Target, a pyridoxamine 5'-phosphate oxidase-like domain-containing protein from Lactobacillaceae: MSTKENYNNILNQATHIALATETLDGHTPSVRVVNFLYFEDTPNTIYIATARDTTKVREIETNNHVSFTTLPVDGADAVRVTGATATQVNEKKPELFVAMDKKYDSFSFFDEAARANMNAYALTFPAAEVFAKGLNTITFD

Starting binder, a nanobody (VHH) of 115 residues: QLQLVESGGGLVQAGGSMRLSCAASRNIANDIMGWHRQAPGKQRELVAKIDGGIPSYADSVKGRFTISRDNTKNTVYLQMNSLKVEDTAVYYCAALNERLWQVYWGQGTQVTVSS

Here is the predicted structure of the unmutated complex.
């Protein structure tokens, strides 16, 4: 399997990332599990949606440089990204929420008010580490 | 493991009332509890949820439906008043454990509102 094929397989199968942000005081990494979306036609991007009145949103809005790893679904295969840039993309929420409803049963618990209170972020990155039978790197122009 | 069993469905005339119950197999105090419904030919929709004692409702049922829970009985209720024909659906009890990102579903109970 090529590195790109492994990259796509891992991101299509995974349901969660561990998302790392910098604390508001600027000295400590902070990490939590979030859901995400991946689309193969934008391979250097993943999307998250999260309630805007949370610590992670304040941290992203203060320092938009974030890192993440997928949580393994099968074995230890993972995609890891250091140095993603988080950009708010709330104008994309209608299409992202359609995809969230298809991918996640848990999204059915978020009504119109809860969804209106979410921020959506595109996490864009120039490269990713792909761990599948060894470590390889994929880069994006 | 969480099991949810709905009861209280059936046939009711429009304008009438009905109360659904959902018995949980364990303590549900830390779960977000909800009622969803699926009408024939439609997608399943959230009707009501209760998070920590704070209820919320779909616009189509506000003022007519009330969700409540009794944590000592591990039971969730949906009181449905002023029922309309368009409320006809299978009603599902559901529990979301936010820490586990896990949703548990009941098997559903039919509610039929006749004109």
């Amino acid at each position: 399997m090529s590195t790109k094929e492994n990259y796509n397989n891992i991101l299509n199968q995974a349901t969660h990332i561990a998302l790392a942000t910098e604390t508001l005081d600027g000295h400590t990494p902070s990490v939590r599990v979030v859901n995400f979306l991946y689309f193969e036609d934008t391979p250097n991007t993943i999307y998250i949606a999260t309630a805007r009145d949370t610590t992670k949103v304040r941290e992203i809005e203060t320092n938009n440089h974030v890192s993440f790893t997928t949580l393994p679904v099968d074995g230890a295969d993972a995609v890891r990204v250091t140095g993603a840039t988080a950009t708010q993309v709330n104008e994309k929420k209608p299409e992202l929420f359609v995809a969230m409803d298809k991918k996640y049963d848990s999204f059915s618990f978020f009504d119109e008010a809860a969804r209106a209170n979410m921020n959506a972020y595109a996490l864009t990155f120039p490269a990713a580490e792909v761990f599948a039978k060894g470590l390889n790197t994929i880069t994006f122009d | 493991q969480l099991q949810l069993v709905e009861s209280g469905g059936g046939l009711v005339q429009a304008g009438g009332s009905m109360r659904l119950s959902c018995a949980a197999s364990r303590n549900i105090a830390n779960d977000i509890m909800g009622w969803h419904r699926q009408a024939p030919g439609k997608q399943r929709e959230l009707v009501a949820k209760i998070d920590g004692g704070i209820p919320s409702y779909a616009d189509s049922v506000k003022g007519r439906f009330t969700i409540s829970r009794d944590n000592t009985k591990n039971t969730v209720y949906l009181q449905m008043n002023s029922l309309k024909v368009e409320d006809t659906a299978v009603y599902y009890c559901a529990a979301l454990n936010e820490r586990l990102w896990q949703v548990y579903w009941g098997q559903g109970t039919q509610v039929t509102v006749s004109s």

The site on the target combines strand residues (His16, Val33, Asn35, Ala49 and Met118) with helical Met100 and a stretch of loop and helix from Tyr104 to Asp111. That stretch mixes aromatic side chains (Tyr104, Phe107, Phe109, Phe110) with small polar and acidic ones (Asp105, Ser106, Ser108, Asp111). Numbering is sequential along each chain and follows no antibody scheme.

All structures and outcomes here are computed predictions, and none comes from an assay. Each mutant is made from the best design so far, called the parent, and is compared with it.

Gly34→Arg, in the binder's CDR1, is predicted to diminish binding. Neither the starting design nor this mutant can be placed reliably on the target, so no contact accounts for the result. A long, charged side chain may be hard to accommodate where glycine has none.

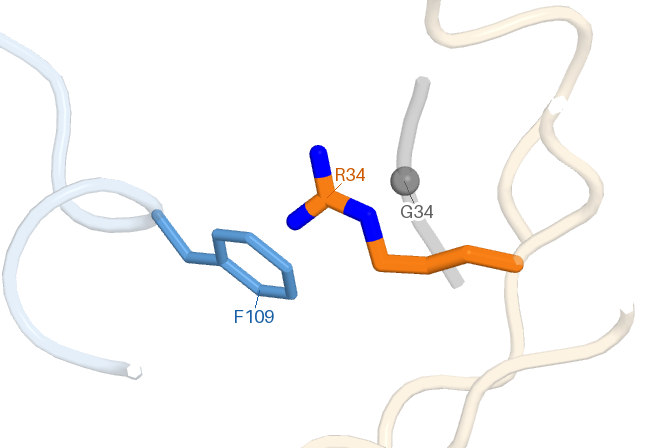
Gly34→Arg near target Phe109, with the old side chain in gray, the new one in orange and the target in blue. Here and below, any dashes link polar atoms that lie close in one sampled model; a bond that most other predictions lack is treated as absent in the text.

Ile32→Leu, also in CDR1, leaves predicted affinity about where it is. The replacement keeps the size and hydrophobicity of the side chain and only moves its branch point. The binding geometry remains uncertain, and the parent keeps its isoleucine.

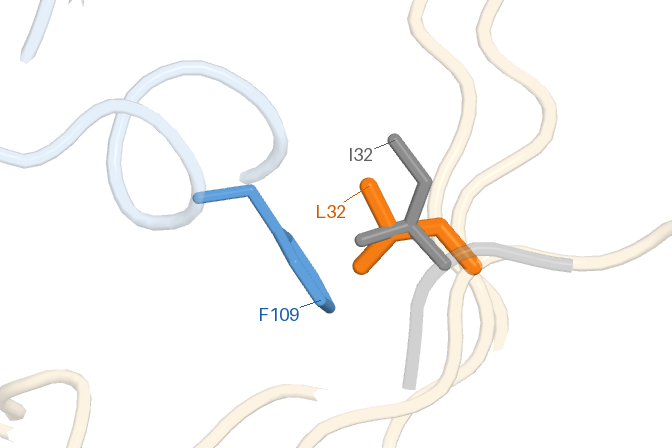
Ile32→Leu in the binder, shown with target Phe109.

With Ile32→Val + Ala94→Met, computed binding goes down. The first replacement trims a CDR1 side chain, while the second puts a much longer one at the base of CDR3. There is no dependable model of the complex to read contacts from, and this mutant alone cannot divide the loss between the two.

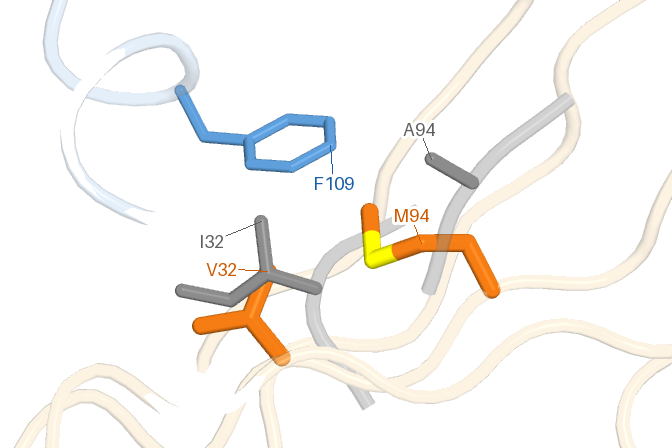
Ile32→Val + Ala94→Met, with target Phe109 drawn.

Ala94→Ile scores below the parent. The binder's position is again unresolved, but this time the loss belongs to a single replacement. One plausible reading is that binder position 94 has room for a methyl group and little more, which would also fit the result with methionine.

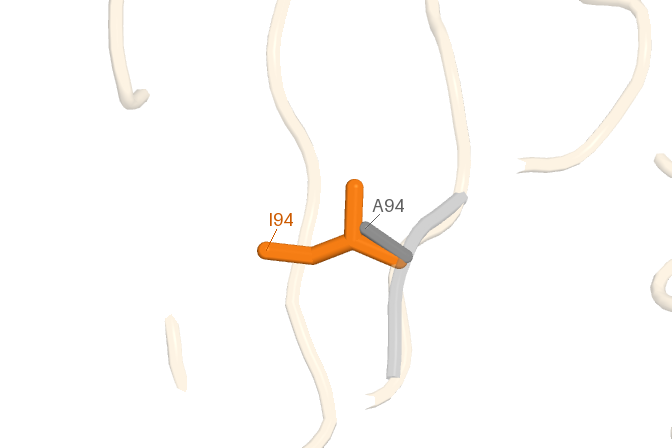
Ala94→Ile, with the old binder laid onto the new pose and no target residue near enough to draw.

Gln102→Ile, in CDR3, is predicted to boost binding, and the mutant becomes the parent. A flexible polar amide gives way to a compact hydrocarbon, and the binder now takes a well-defined position on the target. Its Ile102 only grazes target Ser106, too little to explain the gain directly. The β-branched side chain may instead help CDR3 hold a shape that suits the site.

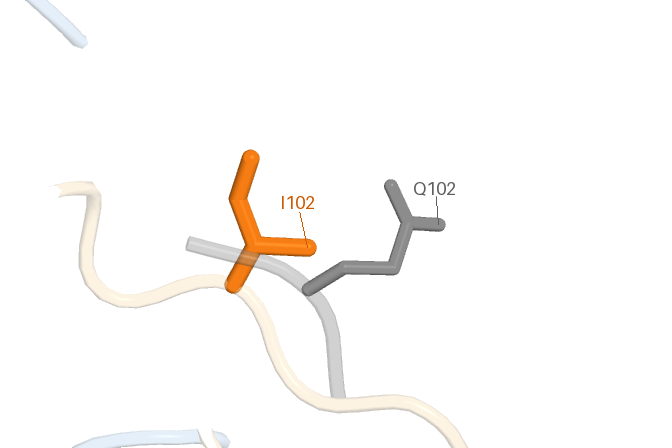
Gln102→Ile, with no target residue close enough to be shown.

Predicted affinity falls with Ala94→Val + Val103→Leu. Both CDR3 positions keep their partners: binder residue 94 rests against target Phe109, and binder residue 103 against target Asp105, Ser106 and Phe109. Elsewhere, the backbone of binder Leu100 gains a hydrogen bond to target Asn35, while binder His36 loses its hydrogen bond to target Ser108. Both replacements add bulk beside the same phenyl ring, so crowding is a reasonable inference, although their effects are not separated.

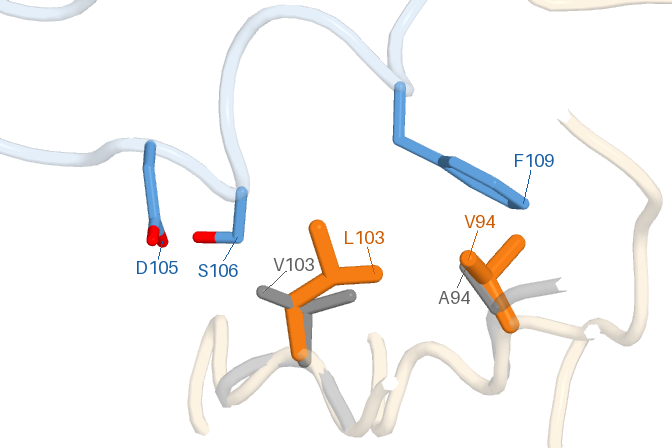
Ala94→Val + Val103→Leu beside target Asp105, Ser106 and Phe109.

Val103→Ala scores far above the parent and is carried forward along with Ile102. The valine touches target Asp105, Ser106 and Phe109, whereas the alanine touches only Ser106. The backbone of binder Leu100 also gains the hydrogen bond to target Asn35, this time with no loss at binder His36. The smaller side chain probably lets CDR3 settle more comfortably against the target. A residue with many neighbours can be an obstruction, so giving up contacts can improve the modelled fit.

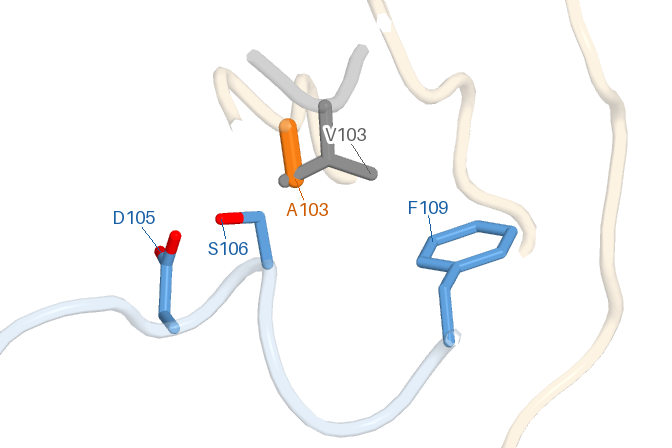
Val103→Ala, shown with target Asp105, Ser106 and Phe109.

On its own, Ile32→Val makes no appreciable difference to computed binding, and the parent is retained. Either side chain lies against target Phe109, so the extra carbon of isoleucine seems dispensable. This points to methionine as the likelier cause of the loss in Ile32→Val + Ala94→Met, though that mutant comes from a different parent.

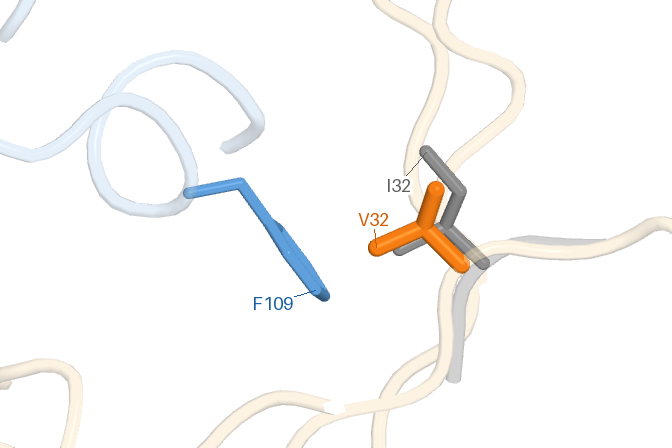
Ile32→Val next to target Phe109.

Ile32→Phe + Leu96→Phe is predicted to diminish binding. At binder position 32, phenylalanine fails to maintain the contact that isoleucine makes with target Phe109. In CDR3, Phe96 keeps the leucine's contacts with target Ser106 and Phe109 and also reaches Phe110, while binder Lys49 gains a salt bridge to target Asp111. These additions do not make a better design. The rings may fit less well than aliphatic side chains around target Phe109, but neither replacement can be singled out.

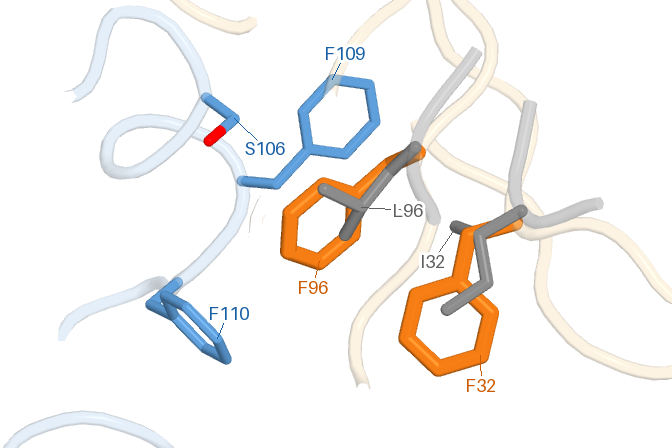
Ile32→Phe + Leu96→Phe among target Ser106, Phe109 and Phe110.

Computed binding goes down with Leu100→Val, in CDR3. Both residues form backbone hydrogen bonds to target His16 and Asn35 and lie against target Val33, so the contacts do not explain the difference. Valine is shorter and branches closer to the main chain, and it may cover the target's valine less fully.

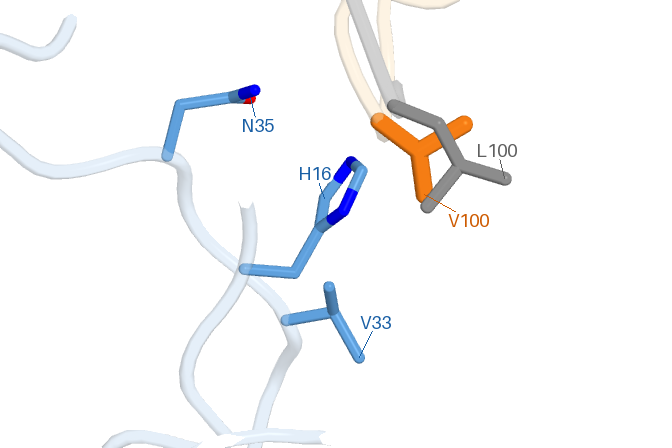
Leu100→Val in the binder, with target His16, Val33 and Asn35.

The Ile28→Thr mutant scores level with the parent and is not carried forward. This CDR1 position makes no lasting contact with the target as either isoleucine or threonine. That is probably why a change from a hydrophobic to a polar side chain matters so little here.

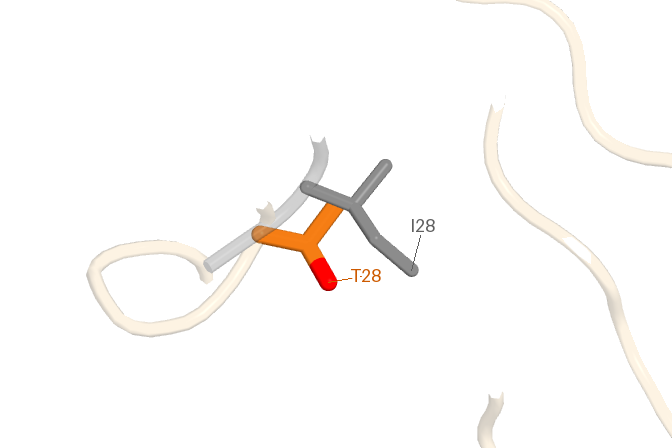
Ile28→Thr, with no target residue within drawing range.

Arg99→Lys keeps a positive charge in CDR3, and predicted affinity falls. Arginine brushes target Val33 and Asn35, while lysine brushes only Val33. The neighbouring binder residue, Glu98, also loses its contact with target Phe110. Since the arginine's own contacts are so light, its value may lie in supporting the local shape of the loop.

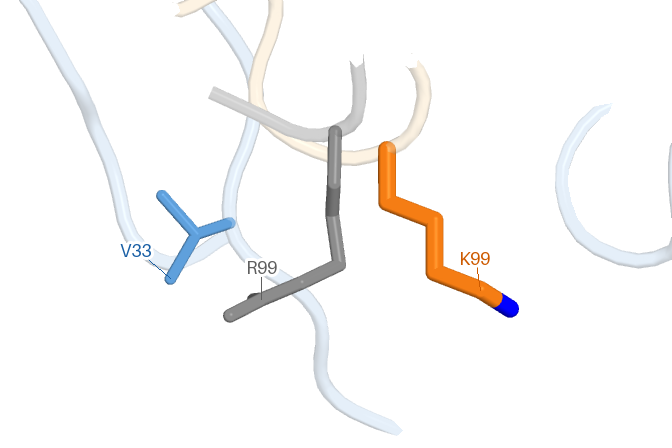
Arg99→Lys near target Val33.

With Trp101→Thr, computed binding goes down sharply. The binder's tryptophan spreads across target Asn35, Met100, Tyr104, Phe107 and Phe110, and of these threonine reaches only Asn35. The backbone hydrogen bond to target Ser106 survives, but binder Glu98 comes away from target Phe110 and binder Leu100 loses its backbone bond to target Asn35. The broad indole ring appears to fill a largely hydrophobic pocket and anchor the loop around it, which a small polar side chain is poorly equipped to do.

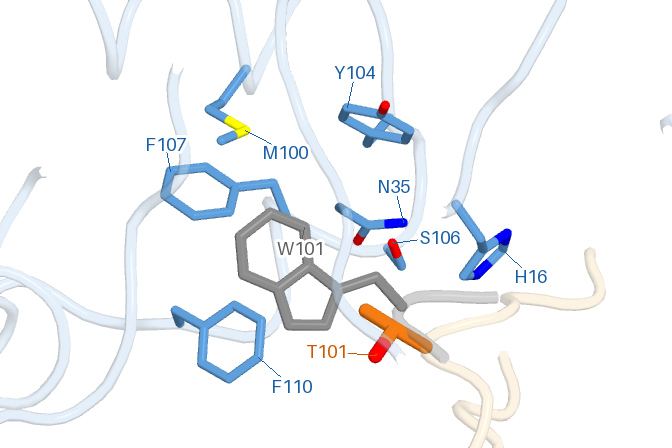
Trp101→Thr with target His16, Asn35, Met100, Tyr104, Ser106, Phe107 and Phe110.

Gly53→Asp + Ala103→Val scores far below the parent. Binder position 53, in CDR2, has no persistent contact with the target before or after. The restored Val103 again touches target Asp105 and Phe109 as well as Ser106, and the backbone bond between binder Leu100 and target Asn35 disappears. This mirrors the effect of Val103→Ala alone, so the valine is probably the main cause, though a cost from the aspartate cannot be excluded.

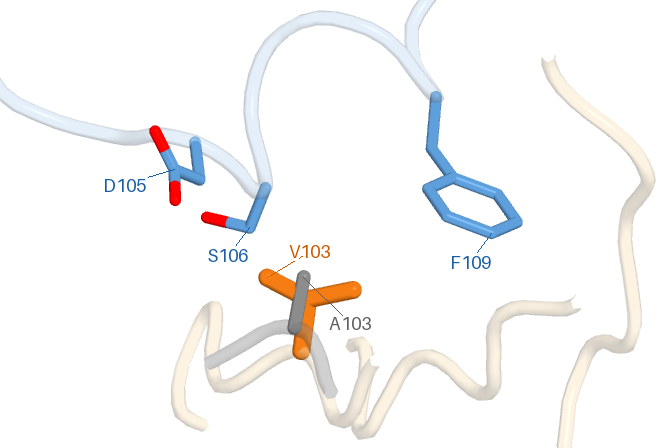
Ala103→Val beside target Asp105, Ser106 and Phe109.

Predicted affinity falls for Arg99→Phe + Ile102→Val. Phenylalanine keeps only a glancing contact with target Val33. In the current parent, binder Ile102 sits against target His16, whereas the shorter valine just skims His16 and Ser106. The rest of the loop adjusts too: binder Trp101 trades target Tyr104 for Met118, binder Glu98 leaves target Phe110, and binder Leu100 loses its backbone bond to target Asn35. Either replacement could contribute, although the loss of the Glu98 contact echoes Arg99→Lys.

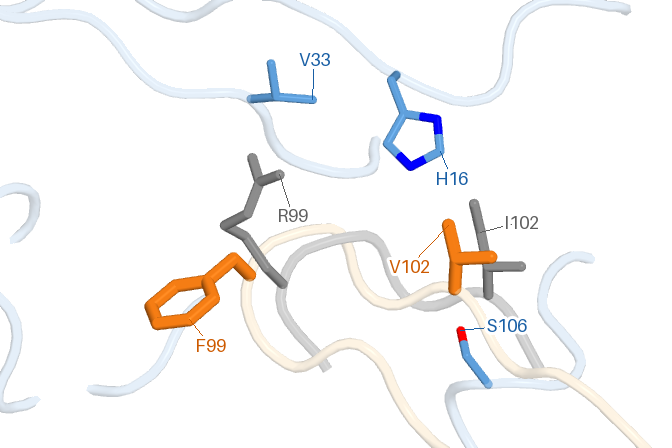
Arg99→Phe + Ile102→Val, shown with target His16, Val33 and Ser106.

Ile102→Phe is predicted to diminish binding greatly. The ring gives up the isoleucine's packing against target His16 and makes only slight contact with Ser106. Next door, binder Trp101 picks up target Ala49 and Met118, which suggests a shift in how the loop sits. Hydrophobicity alone is evidently not enough at this position. Taken together, the results for glutamine, valine and phenylalanine suggest that the size and shape of isoleucine matter, with the caveat that valine appears only in a pair.

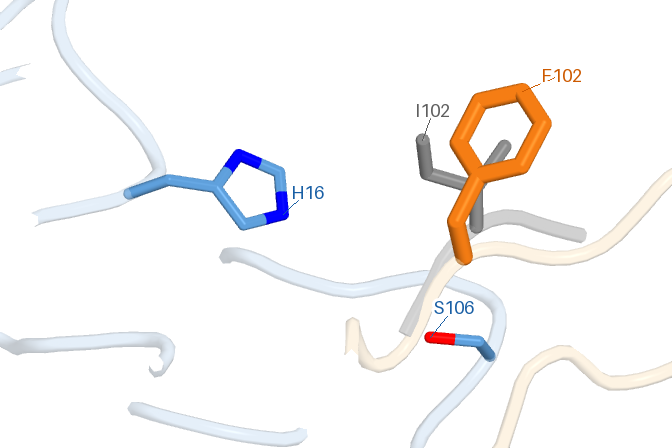
Ile102→Phe near target His16 and Ser106.

With Asp31→Tyr + Asn97→Glu, predicted affinity rises, and both replacements are kept. Neither binder position, 31 in CDR1 or 97 in CDR3, holds a stable contact with the target before or after, so direct contacts do not explain the gain. The pair removes a negative charge from one loop and adds one to another, which might affect loop conformation or longer-range electrostatics. Neither replacement can take the credit alone.

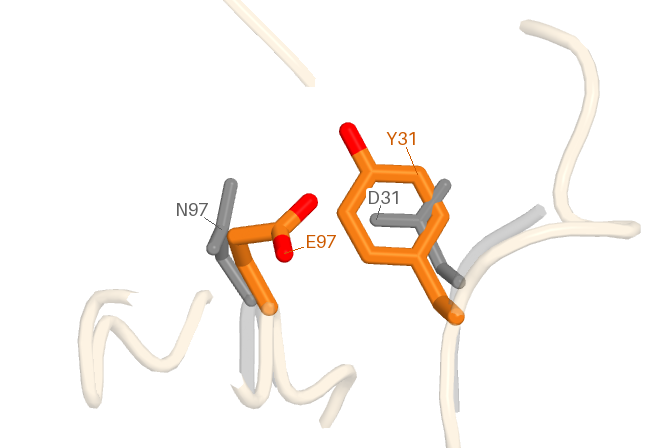
Asp31→Tyr + Asn97→Glu, with no target residue close enough to appear.

The best design of the series carries Asp31→Tyr + Asn97→Glu + Gln102→Ile + Val103→Ala. Its predicted binding is far above that of the starting design, and its interface is modelled with confidence.

Final binder: QLQLVESGGGLVQAGGSMRLSCAASRNIANYIMGWHRQAPGKQRELVAKIDGGIPSYADSVKGRFTISRDNTKNTVYLQMNSLKVEDTAVYYCAALEERLWIAYWGQGTQVTVSS

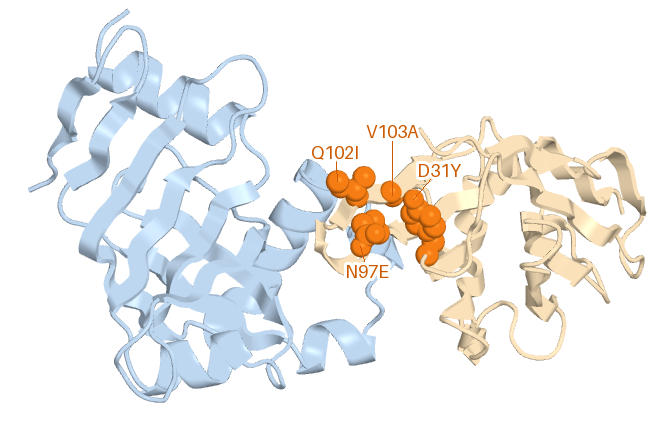
The whole final complex, with the target in pale blue, the binder in pale orange and the side chains that differ from the start as orange spheres.

Against this target, the predictions favor an interface built around binder positions 100 to 103 of CDR3. Position 101 calls for a large aromatic side chain, with tryptophan covering target Asn35, Met100, Tyr104, Phe107 and Phe110 while its backbone bonds to Ser106. On either side, the preferred residues are medium-sized and aliphatic: leucine at 100, lying on target Val33 with backbone bonds to His16 and Asn35, and isoleucine at 102, against target His16. Position 103 does best small, with alanine far ahead of valine. Just before this segment, arginine is preferred at 99, perhaps because it helps keep binder Glu98 against target Phe110.

The other focus is target Phe109, which the binder surrounds with Ile32, His36, Leu46, Lys49, Ala94 and Leu96. Here the predictions favor alanine at 94 and accept isoleucine, leucine or valine at 32. Polar contacts border this patch in the final model, although none of the binder residues making them is varied in the series. Binder His36 hydrogen-bonds to target Ser108, binder Trp105 does so to target Asp105, and binder Lys49 bonds to the backbone of target Phe109 and forms a salt bridge with Asp111.

The predictions argue against adding bulk at binder positions 94 and 103, shortening Leu100 or Trp101, putting glutamine or phenylalanine at 102, treating lysine as a substitute for Arg99, and placing phenylalanine at 32 and 96 together. Overall they favor one large anchor with closely fitted neighbours over a general increase in side-chain size or contact.